Mutating a nanobody against a PqqD family protein

The starting design is a nanobody of 120 residues, modelled with all three CDR loops against a PqqD family protein from Alphaproteobacteria. All structures and effects on binding here are computed, not measured.

Target sequence: MTAESNETNGAAPSGKLTISENALLEDMGDEAVILNINNERYYGLDRNGINFWTWLKEEGDVDKALARAVAAYDNVDADTLKKDLGVFVVELNNAGLLTFHEADS

Starting nanobody: EVQLAESGGGLVEPGGSLRLSCAASGRIPRFNSMGWGRQAPGKQRELVATIDIYGFTKYVDSVKGRFTISRDNAKNTVYLQMNSLKPEDTAVYYCNARFGGFLGEAEDSWGQGTQVTVSS

Here is the predicted structure of the unmutated complex.
């Protein structure tokens, strides 16, 4: 399997997205739990995952969320953050926790 | 699967220093923290220091200013520099890896432990 999102033009996911209304987050400070009401699965997030989730939800846009991550993590290069955020977005989408609208018609 | 191997424990006098190392191997989740817990005789294990993938650290109050956790990503190794050691720091120290920032259930991996003894 080519792990390369290059099959999708060589870039991490970008563009508009919507966080599912059926994804309930319980924020406990440095950790959070997400419940997907539709499949009753639970997911754990650490402080970084909470930050990414919050920025994605507030911005509704992967590139804008990345800009916030770059500003917040000055000791991490932008390519690493882009990869990590992209993987996170794909996993959220696969779990039914967001809808990604990269090629919005 | 993460596998954790600790080293660096030993016997030291009060006020002394030790540096613990923990090498991680196998698949280390991208959204994870690594850290150190300790268990003194007759007590529950407690996490004393953690560091995440982006370098954010947390310490329990009893070790702040004396212990420093650091991470070498190239070697998949986490270190605990322990200075100004006190007899109450005597414990088995366990390396910990915890992940929950990727969409998966939170879970801990623990090493087999290394003994730290601080005695006068």
């Amino acid at each position: 399997m080519t792990a390369e999102s290059n099959e999708t033009n060589g870039a991490a996911p970008s563009g508009k997205l919507t966080i599912s209304e059926n994804a309930l987050l319980e924020d406990m400070g440095d950790e959070a739990v997400i419940l997907n009401i539709n499949n009753e699965r639970y997911y754990g997030l650490d402080r970084n995952g909470i930050n990414f989730w919050t920025w994605l939800k507030e911005e509704g846009d992967v590139d804008k969320a990345l800009a916030r991550a770059v500003a917040a993590y000055d000791n991490v290069d932008a390519d690493t953050l882009k990869k990590d955020l992209g993987v996170f977005v794909v996993e959220l989408n696969n779990a039914g926790l967001l809808t990604f609208h990269e090629a919005d018609s | 699967e993460v596998q954790l191997a600790e080293s660096g424990g030993g016997l030291v006098e009060p006020g002394g220093s030790l540096r613990l190392s923990c090498a991680a191997s196998g698949r280390i989740p991208r959204f994870n923290s690594m850290g150190w817990g300790r268990q003194a005789p007759g007590k529950q294990r407690e996490l004393v220091a953690t560091i995440d993938i982006y370098g954010f650290t947390k310490y329990v109050d009893s070790v702040k200013g004396r212990f420093t956790i650091s991470r070498d990503n190239a070697k998949n190794t986490v270190y605990l520099q322990m200075n100004s050691l006190k007899p109450e720091d005597t414990a088995v120290y366990y390396c910990n890896a915890r992940f929950g920032g990727f969409l998966g259930e939170a879970e801990d991996s623990w090493g087999q432990g290394t003994q730290v003894t601080v005695s006068s």

Numbering is sequential along each chain, not an antibody scheme. In CDR1, Arg30 forms a salt bridge with target Asp84, and Phe31 rests against the same residue. In CDR2, Asp52 hydrogen-bonds to target Asn48, Tyr54 sits among aromatic and aliphatic side chains, Phe56 leans on target Arg47, and Lys58 pairs with target Asp30. From CDR3, Phe102 and Leu103 reach the helix carrying target Phe88 and Glu91. Each trial mutates the nanobody and is compared with the incumbent, the best design so far.

Trial 1 changes phenylalanine 102, which packs against target Phe88, to tryptophan. Predicted affinity increases, and Trp102 is carried forward. It keeps Phe88, adds target Asn48, Gly49, Phe52, Asp84, Val87 and Glu91, and makes a backbone hydrogen bond with Glu91. The larger ring probably fills space between the helices, outweighing a lost contact between nanobody Phe31 and target Asp84.

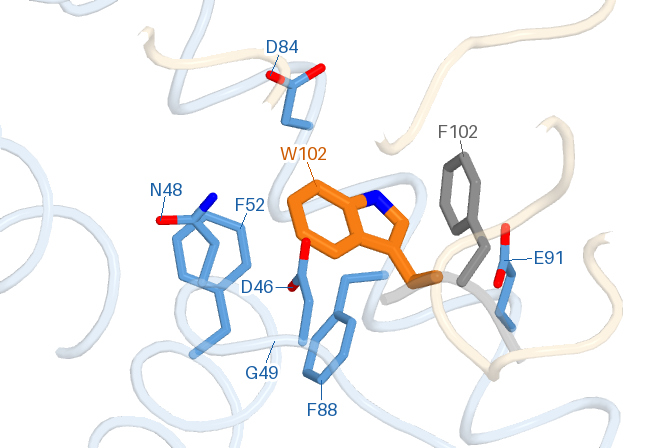
Phenylalanine 102 (gray, old) to tryptophan (orange, new), with target residues in blue, including Phe52, Phe88 and Glu91. Throughout, dashed lines are the polar contacts of just the one model drawn; a bond that most other predictions lack is treated as absent in the text.

Trial 2 takes tyrosine 54 to asparagine. The tyrosine lies against target Asn48, Phe52, Tyr73, Val76, Leu81 and Asp84, hydrogen-bonds to Asp84, and has a backbone hydrogen bond with Asn75. Predicted affinity decreases sharply, and the nanobody can no longer be placed reliably. A short polar side chain presumably leaves this largely hydrophobic pocket unfilled.

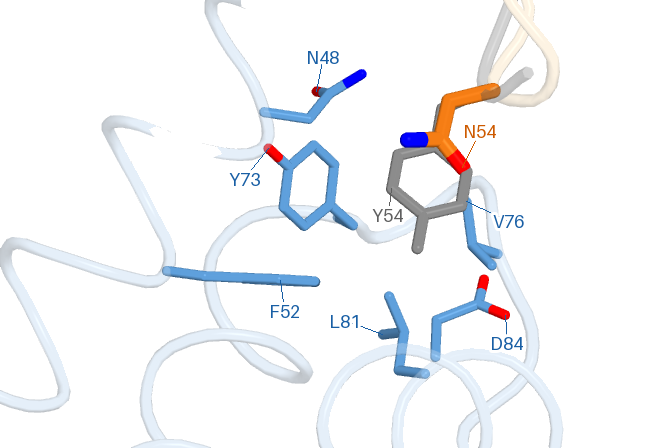
Tyrosine 54 to asparagine, overlaid on the incumbent's pose near target Phe52, Tyr73 and Asp84.

Trial 3 combines aspartate 52 to histidine, isoleucine 53 to leucine, tyrosine 54 to histidine and glycine 101 to serine. Asp52 bonds to target Asn48 near the like-charged Asp46, Tyr54 fills its pocket, and Ile53 and Gly101 graze target Asp84 and Glu91, respectively. The result is a large decrease in predicted affinity, with no dependable pose. Disturbing two hydrogen-bonding side chains is a plausible cause, though blame cannot be assigned.

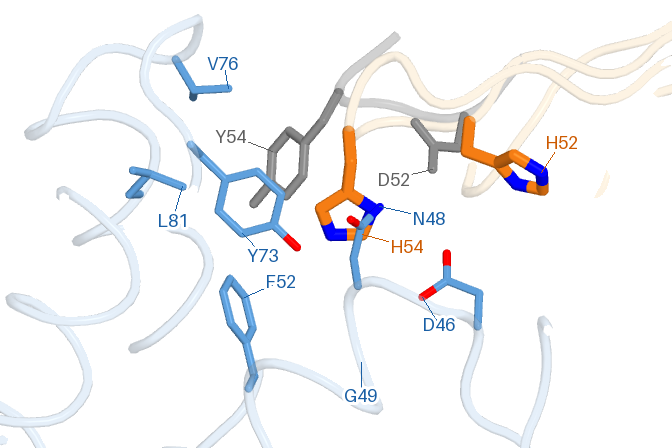
Histidines at 52 and 54, overlaid on the incumbent's pose near target Asp46, Asn48 and Tyr73.

In trial 4, leucine 103 goes to tyrosine. The leucine contacts target Tyr43, Glu91 and Leu92, with a backbone hydrogen bond to Glu91. Predicted affinity decreases. The pose shifts, and Tyr103 only brushes target Tyr43, Gly44 and Glu91. Nanobody Phe31 regains target Asp84, but Trp102 loses Asn48, Asp84 and Val87, suggesting that the ring fits poorly and displaces its neighbor.

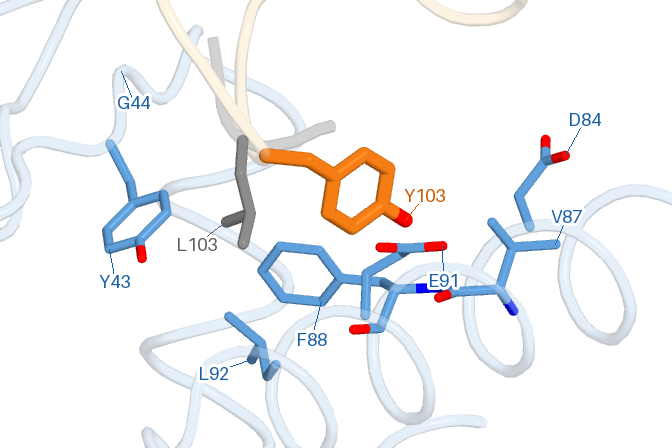
Leucine 103 to tyrosine, beside target Tyr43, Glu91 and Leu92.

Trial 5 changes CDR3 arginine 98, in light contact with target Glu31, to phenylalanine. Here predicted affinity decreases. Phe98 packs against target Glu31 and Asp46, but the nanobody moves, and Trp102 loses target Asn48, Gly49 and its hydrogen bond with Glu91. The cost may come from that movement more than from removing the arginine.

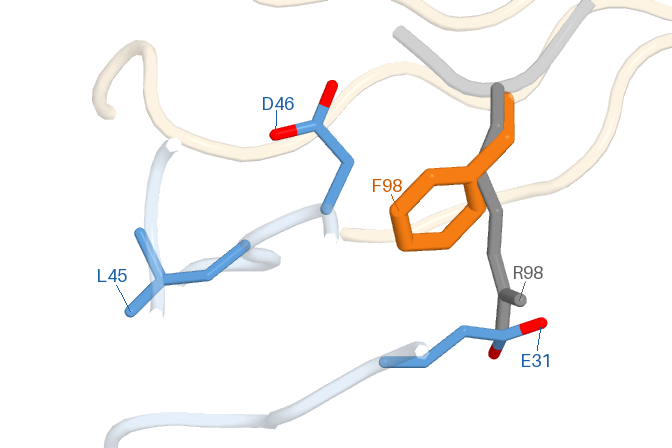
Arginine 98 to phenylalanine near target Glu31 and Asp46, with the old nanobody overlaid on the new pose.

Trial 6 pairs tyrosine 54 to phenylalanine with arginine 98 to glutamine, altering the residues that bond to target Asp84 and skim Glu31. Predicted affinity decreases steeply, and the placement becomes uncertain. Phenylalanine keeps the ring but lacks the hydroxyl, which hints that the bond to Asp84 matters, although the second mutation clouds that reading.

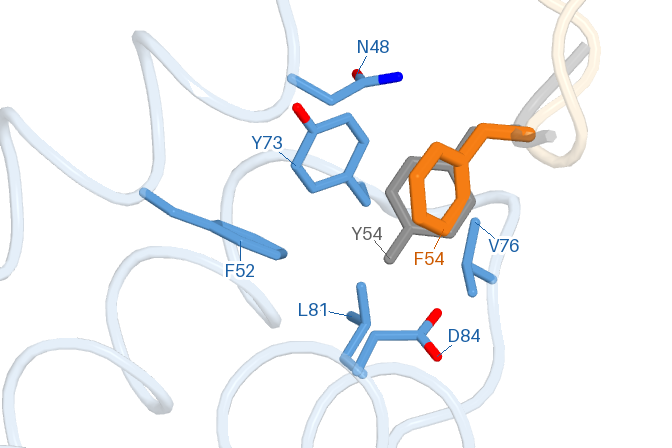
Tyrosine 54 to phenylalanine, overlaid on the incumbent's pose near target Phe52, Leu81 and Asp84.

Trial 7 makes aspartate 52 to glutamate, isoleucine 53 to lysine, tyrosine 54 to isoleucine and glycine 104 to tyrosine. The first three face the target around Asn48 and Asp84, while Gly104 bonds backbone to backbone with target Gly44. A large decrease in predicted affinity follows, without a trustworthy pose. With both CDR2 and CDR3 altered, the cause stays open.

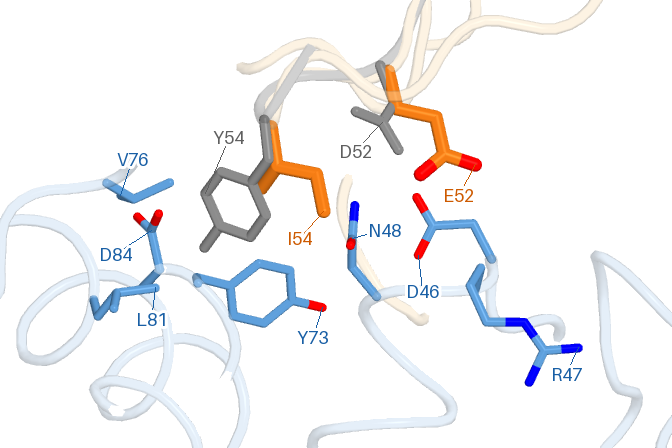
Aspartate 52 to glutamate and tyrosine 54 to isoleucine, overlaid on the incumbent's pose near target Asp46, Asn48 and Asp84.

Trial 8 changes aspartate 52 to asparagine and glycine 104 to glutamine, at the hydrogen bonds with target Asn48 and Gly44. Predicted affinity decreases greatly, and no convincing complex emerges. Removing the like charge beside target Asp46 might seem helpful, but any benefit is lost in this pair.

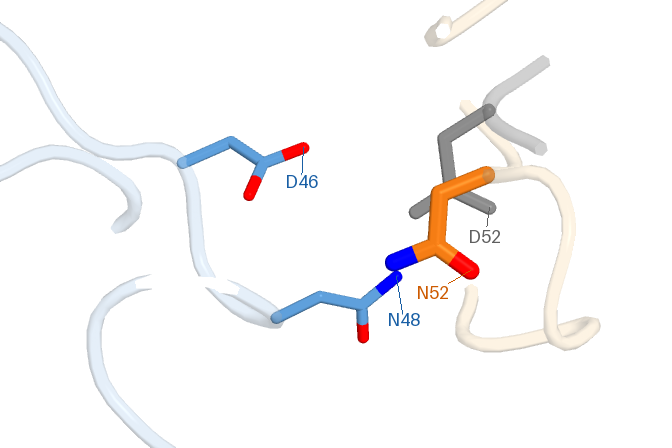
Aspartate 52 to asparagine, with target Asp46 and Asn48.

Trial 9 brings arginine 30 to glutamate, tyrosine 54 to leucine, glycine 101 to tyrosine and glycine 104 to alanine. Arg30 and Tyr54 both engage target Asp84, and the glycines meet target Glu91 and Gly44. The variant shows a steep decrease in predicted affinity and has no settled pose. Charge reversal opposite Asp84 could contribute, but it is not isolated.

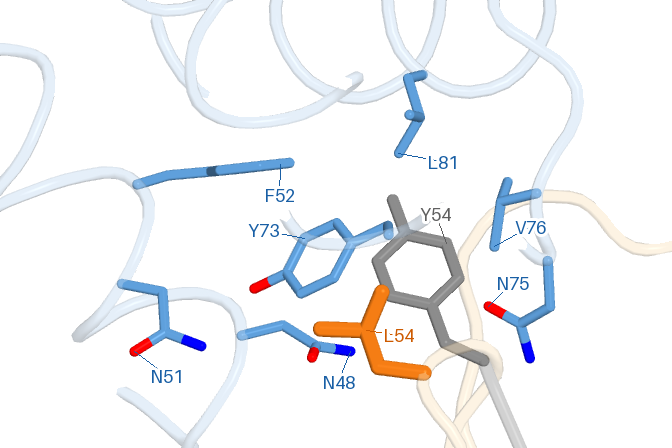
Tyrosine 54 to leucine, with target Phe52, Tyr73, Val76 and Leu81.

Trial 10 tests aspartate 52 to alanine alone, at the contact with target Asn48 and next to Asp46. Predicted affinity decreases sharply, leaving the pose in doubt. Alanine's side chain cannot hydrogen-bond, so the link to Asn48 seems worth more than relief from charge repulsion.

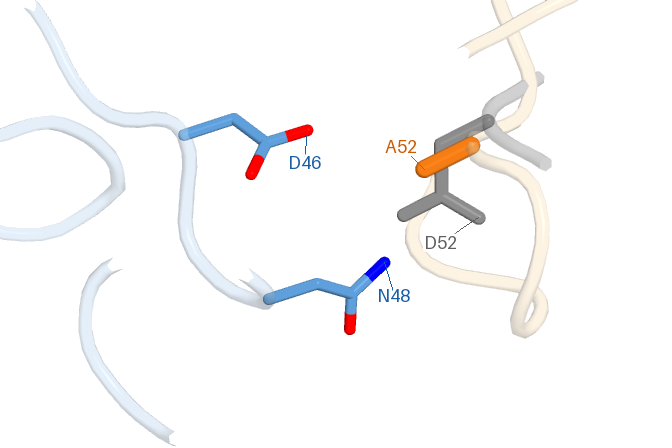
Aspartate 52 to alanine, with target Asp46 and Asn48.

Trial 11 takes tyrosine 54, in the pocket by target Phe52 and Tyr73, to isoleucine. The decrease in predicted affinity is large, with no reliable placement. Hydrophobicity alone appears insufficient, since isoleucine has neither the flat ring nor a hydroxyl for target Asp84.

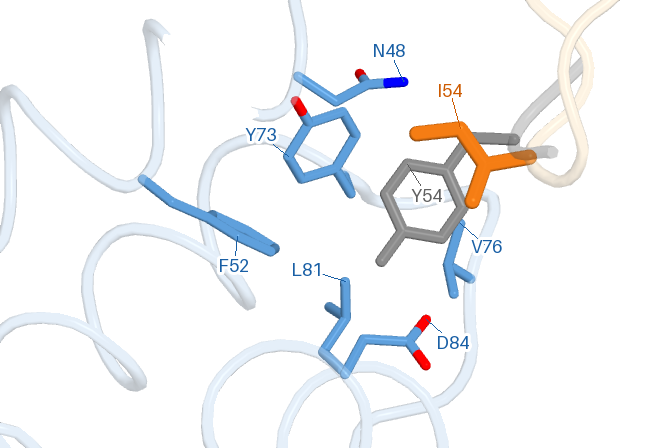
Tyrosine 54 to isoleucine, overlaid on the incumbent's pose near target Phe52, Tyr73 and Asp84.

Trial 12 changes the same pocket residue, tyrosine 54, to leucine. Predicted affinity decreases heavily, and the docking is again unresolved. Moving the branch point does not help, which suggests that the site needs tyrosine's reach and polar tip.

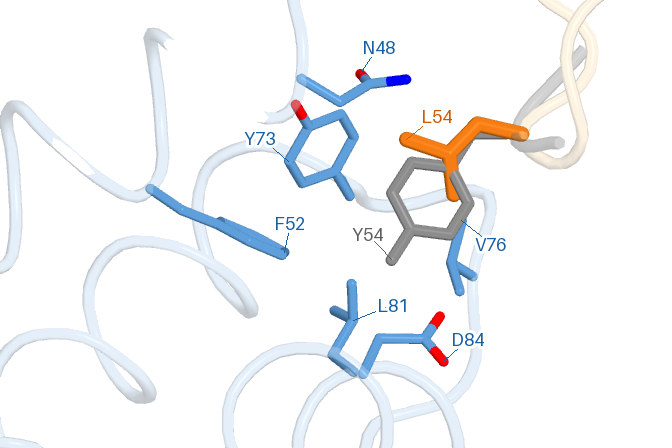
Tyrosine 54 to leucine, overlaid on the incumbent's pose near target Val76, Leu81 and Asp84.

Trial 13 combines asparagine 32 to histidine with leucine 103 to isoleucine. Asn32, in CDR1, grazes target Asp46, and Leu103 sits against target Tyr43, Glu91 and Leu92. Predicted affinity increases, and both mutations join the incumbent. His32 stays in light contact, while Ile103 keeps leucine's partners and adds target Leu45, though Trp102 loses target Gly49. A closer aliphatic fit is plausible, but neither mutation is tested alone.

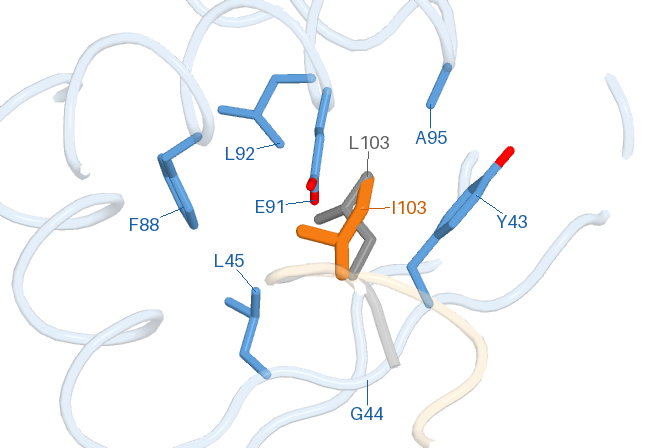
Leucine 103 to isoleucine, among target Tyr43, Leu45, Glu91 and Leu92.

Trial 14 changes CDR3 by phenylalanine 99 to tyrosine, glycine 104 to threonine, glutamate 105 to phenylalanine and aspartate 108 to glutamate. Of these, only Gly104 holds the target steadily, through its backbone bond with Gly44. Predicted affinity increases, so all four are kept. Phe105 lies against target Val33, Tyr42, Tyr43 and Gly44, while Tyr99 and Glu108 make no lasting contact. Thr104 merely brushes Gly44, which now bonds to the backbone of nanobody Ile103. Covering the target's strands with a ring may explain the gain, but the credit belongs to the set.

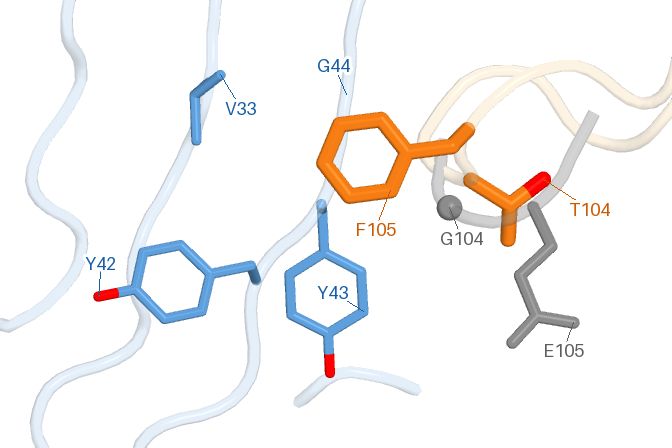
Glycine 104 to threonine and glutamate 105 to phenylalanine, with target Val33, Tyr42, Tyr43 and Gly44.

Trial 15 takes arginine 30 to lysine and arginine 98 to methionine. In this incumbent they form salt bridges with target Asp84 and Glu31, respectively. Predicted affinity is essentially unchanged, and the arginines stay. Neither replacement keeps a steady contact, so these bridges seem to add little, perhaps because water competes for the charges.

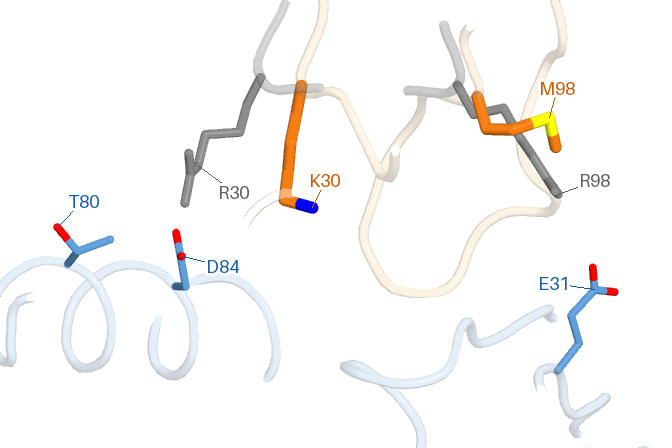
Arginine 30 to lysine and arginine 98 to methionine, with target Glu31, Thr80 and Asp84.

Trial 16 makes tyrosine 54 to histidine, glycine 101 to alanine, isoleucine 103 to valine and threonine 104 to asparagine. Tyr54 occupies its pocket, Ile103 contacts target Tyr43, Leu45, Phe88, Glu91 and Leu92, and Gly101 and Thr104 skim target Glu91 and Gly44. Predicted affinity decreases greatly, with no credible pose. Shrinking two well-packed side chains could be responsible, though their effects cannot be separated.

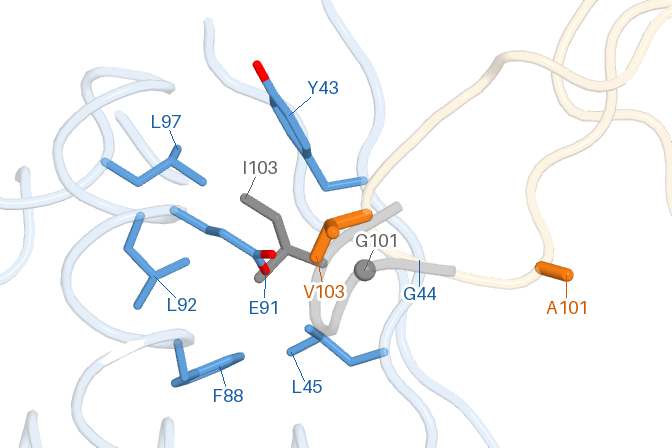
Isoleucine 103 to valine and glycine 101 to alanine, with target Tyr43, Leu45, Phe88 and Glu91.

Trial 17 pairs tyrosine 54 to valine with tryptophan 102 to tyrosine. Both old rings touch target Asn48 and Phe52, and Trp102 extends to Phe88 and Glu91. There is a large decrease in predicted affinity, and the arrangement becomes uncertain. Earlier aliphatic replacements at 54 do this alone, so little is learned about Tyr102.

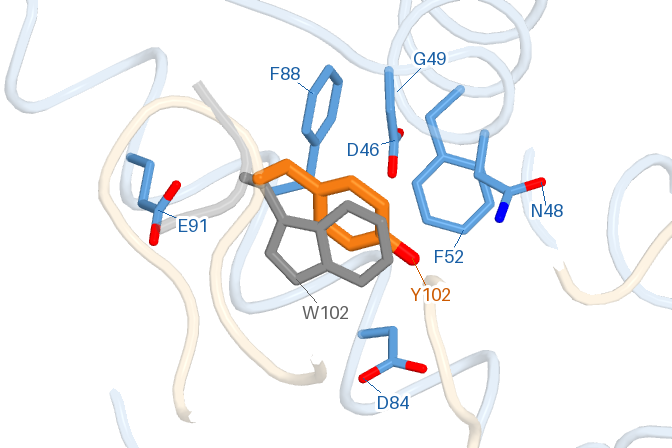
Tryptophan 102 to tyrosine, with target Asn48, Phe52, Phe88 and Glu91.

Trial 18 returns to arginine 98 to phenylalanine, now with the arginine salt-bridged to target Glu31. Predicted affinity holds about level, and the incumbent stands. Phe98 finds no steady partner. The contrast with trial 5 suggests that the mutation's effect depends on the surrounding loops.

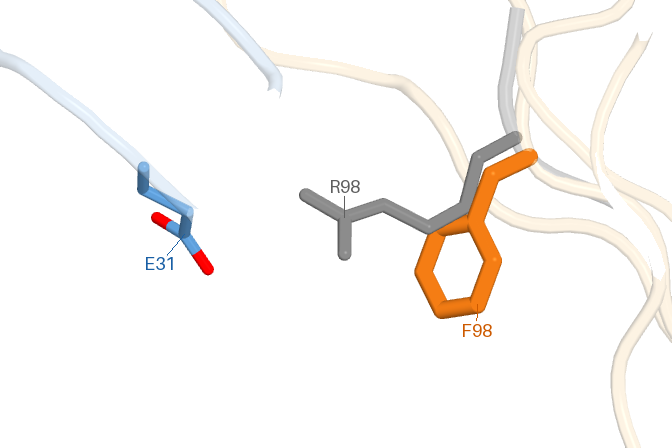
Arginine 98 to phenylalanine, with target Glu31.

Trial 19 changes aspartate 52, hydrogen-bonded to target Asn48, to tyrosine, and threonine 104, just touching target Gly44, to valine. Predicted affinity decreases. Tyr52 only grazes Asn48, and Val104 keeps the light contact with Gly44. The lost hydrogen bond is the likelier cause, in line with the alanine result.

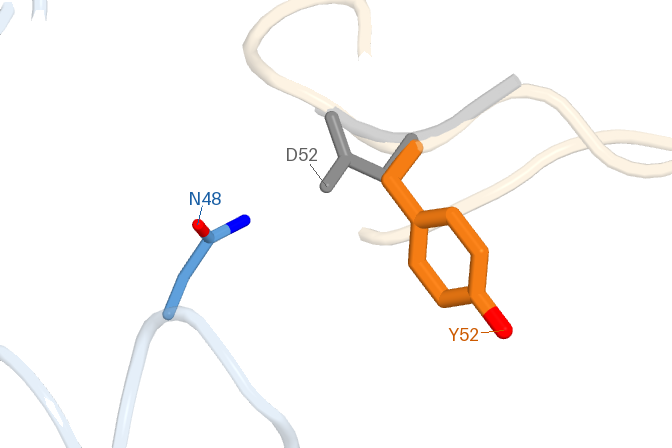
Aspartate 52 to tyrosine, with target Asn48.

The best design is the one from trial 14, with a confidently modelled interface and a large increase in predicted affinity over the start. It carries His32, Tyr99, Trp102, Ile103, Thr104, Phe105 and Glu108.

Final nanobody: EVQLAESGGGLVEPGGSLRLSCAASGRIPRFHSMGWGRQAPGKQRELVATIDIYGFTKYVDSVKGRFTISRDNAKNTVYLQMNSLKPEDTAVYYCNARYGGWITFAEESWGQGTQVTVSS

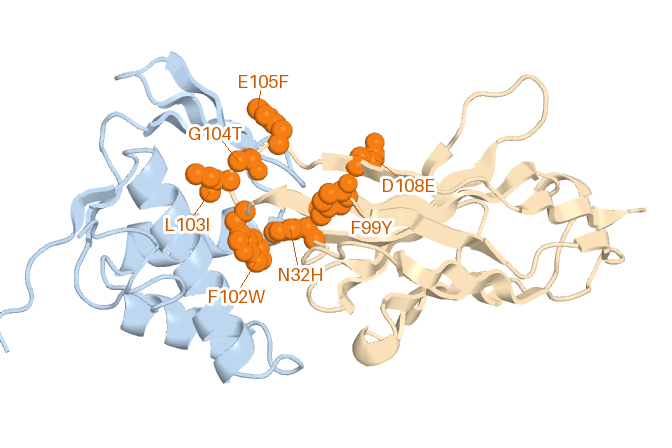
The final complex, with the target in pale blue, the nanobody in pale orange and side chains that differ from the start as orange spheres.

Against this target, the predictions favor tyrosine at nanobody position 54, filling the pocket of target Phe52, Tyr73, Val76 and Leu81 while bonding to Asp84, and aspartate at 52, bonding to target Asn48. Every variant that replaces either fares worse. In CDR3 they favor tryptophan at 102, spanning target Phe52 and Phe88, and a branched aliphatic residue at 103, between target Tyr43 and Leu92. Isoleucine there and phenylalanine at 105, over the target's strands, each belong to a favorable combination. The salt bridges from nanobody Arg30 and Arg98 look dispensable in the final design. The changes to avoid are smaller or hydroxyl-free residues at 54, loss of the hydrogen bond at 52, and a bulky ring at 103 that unseats Trp102.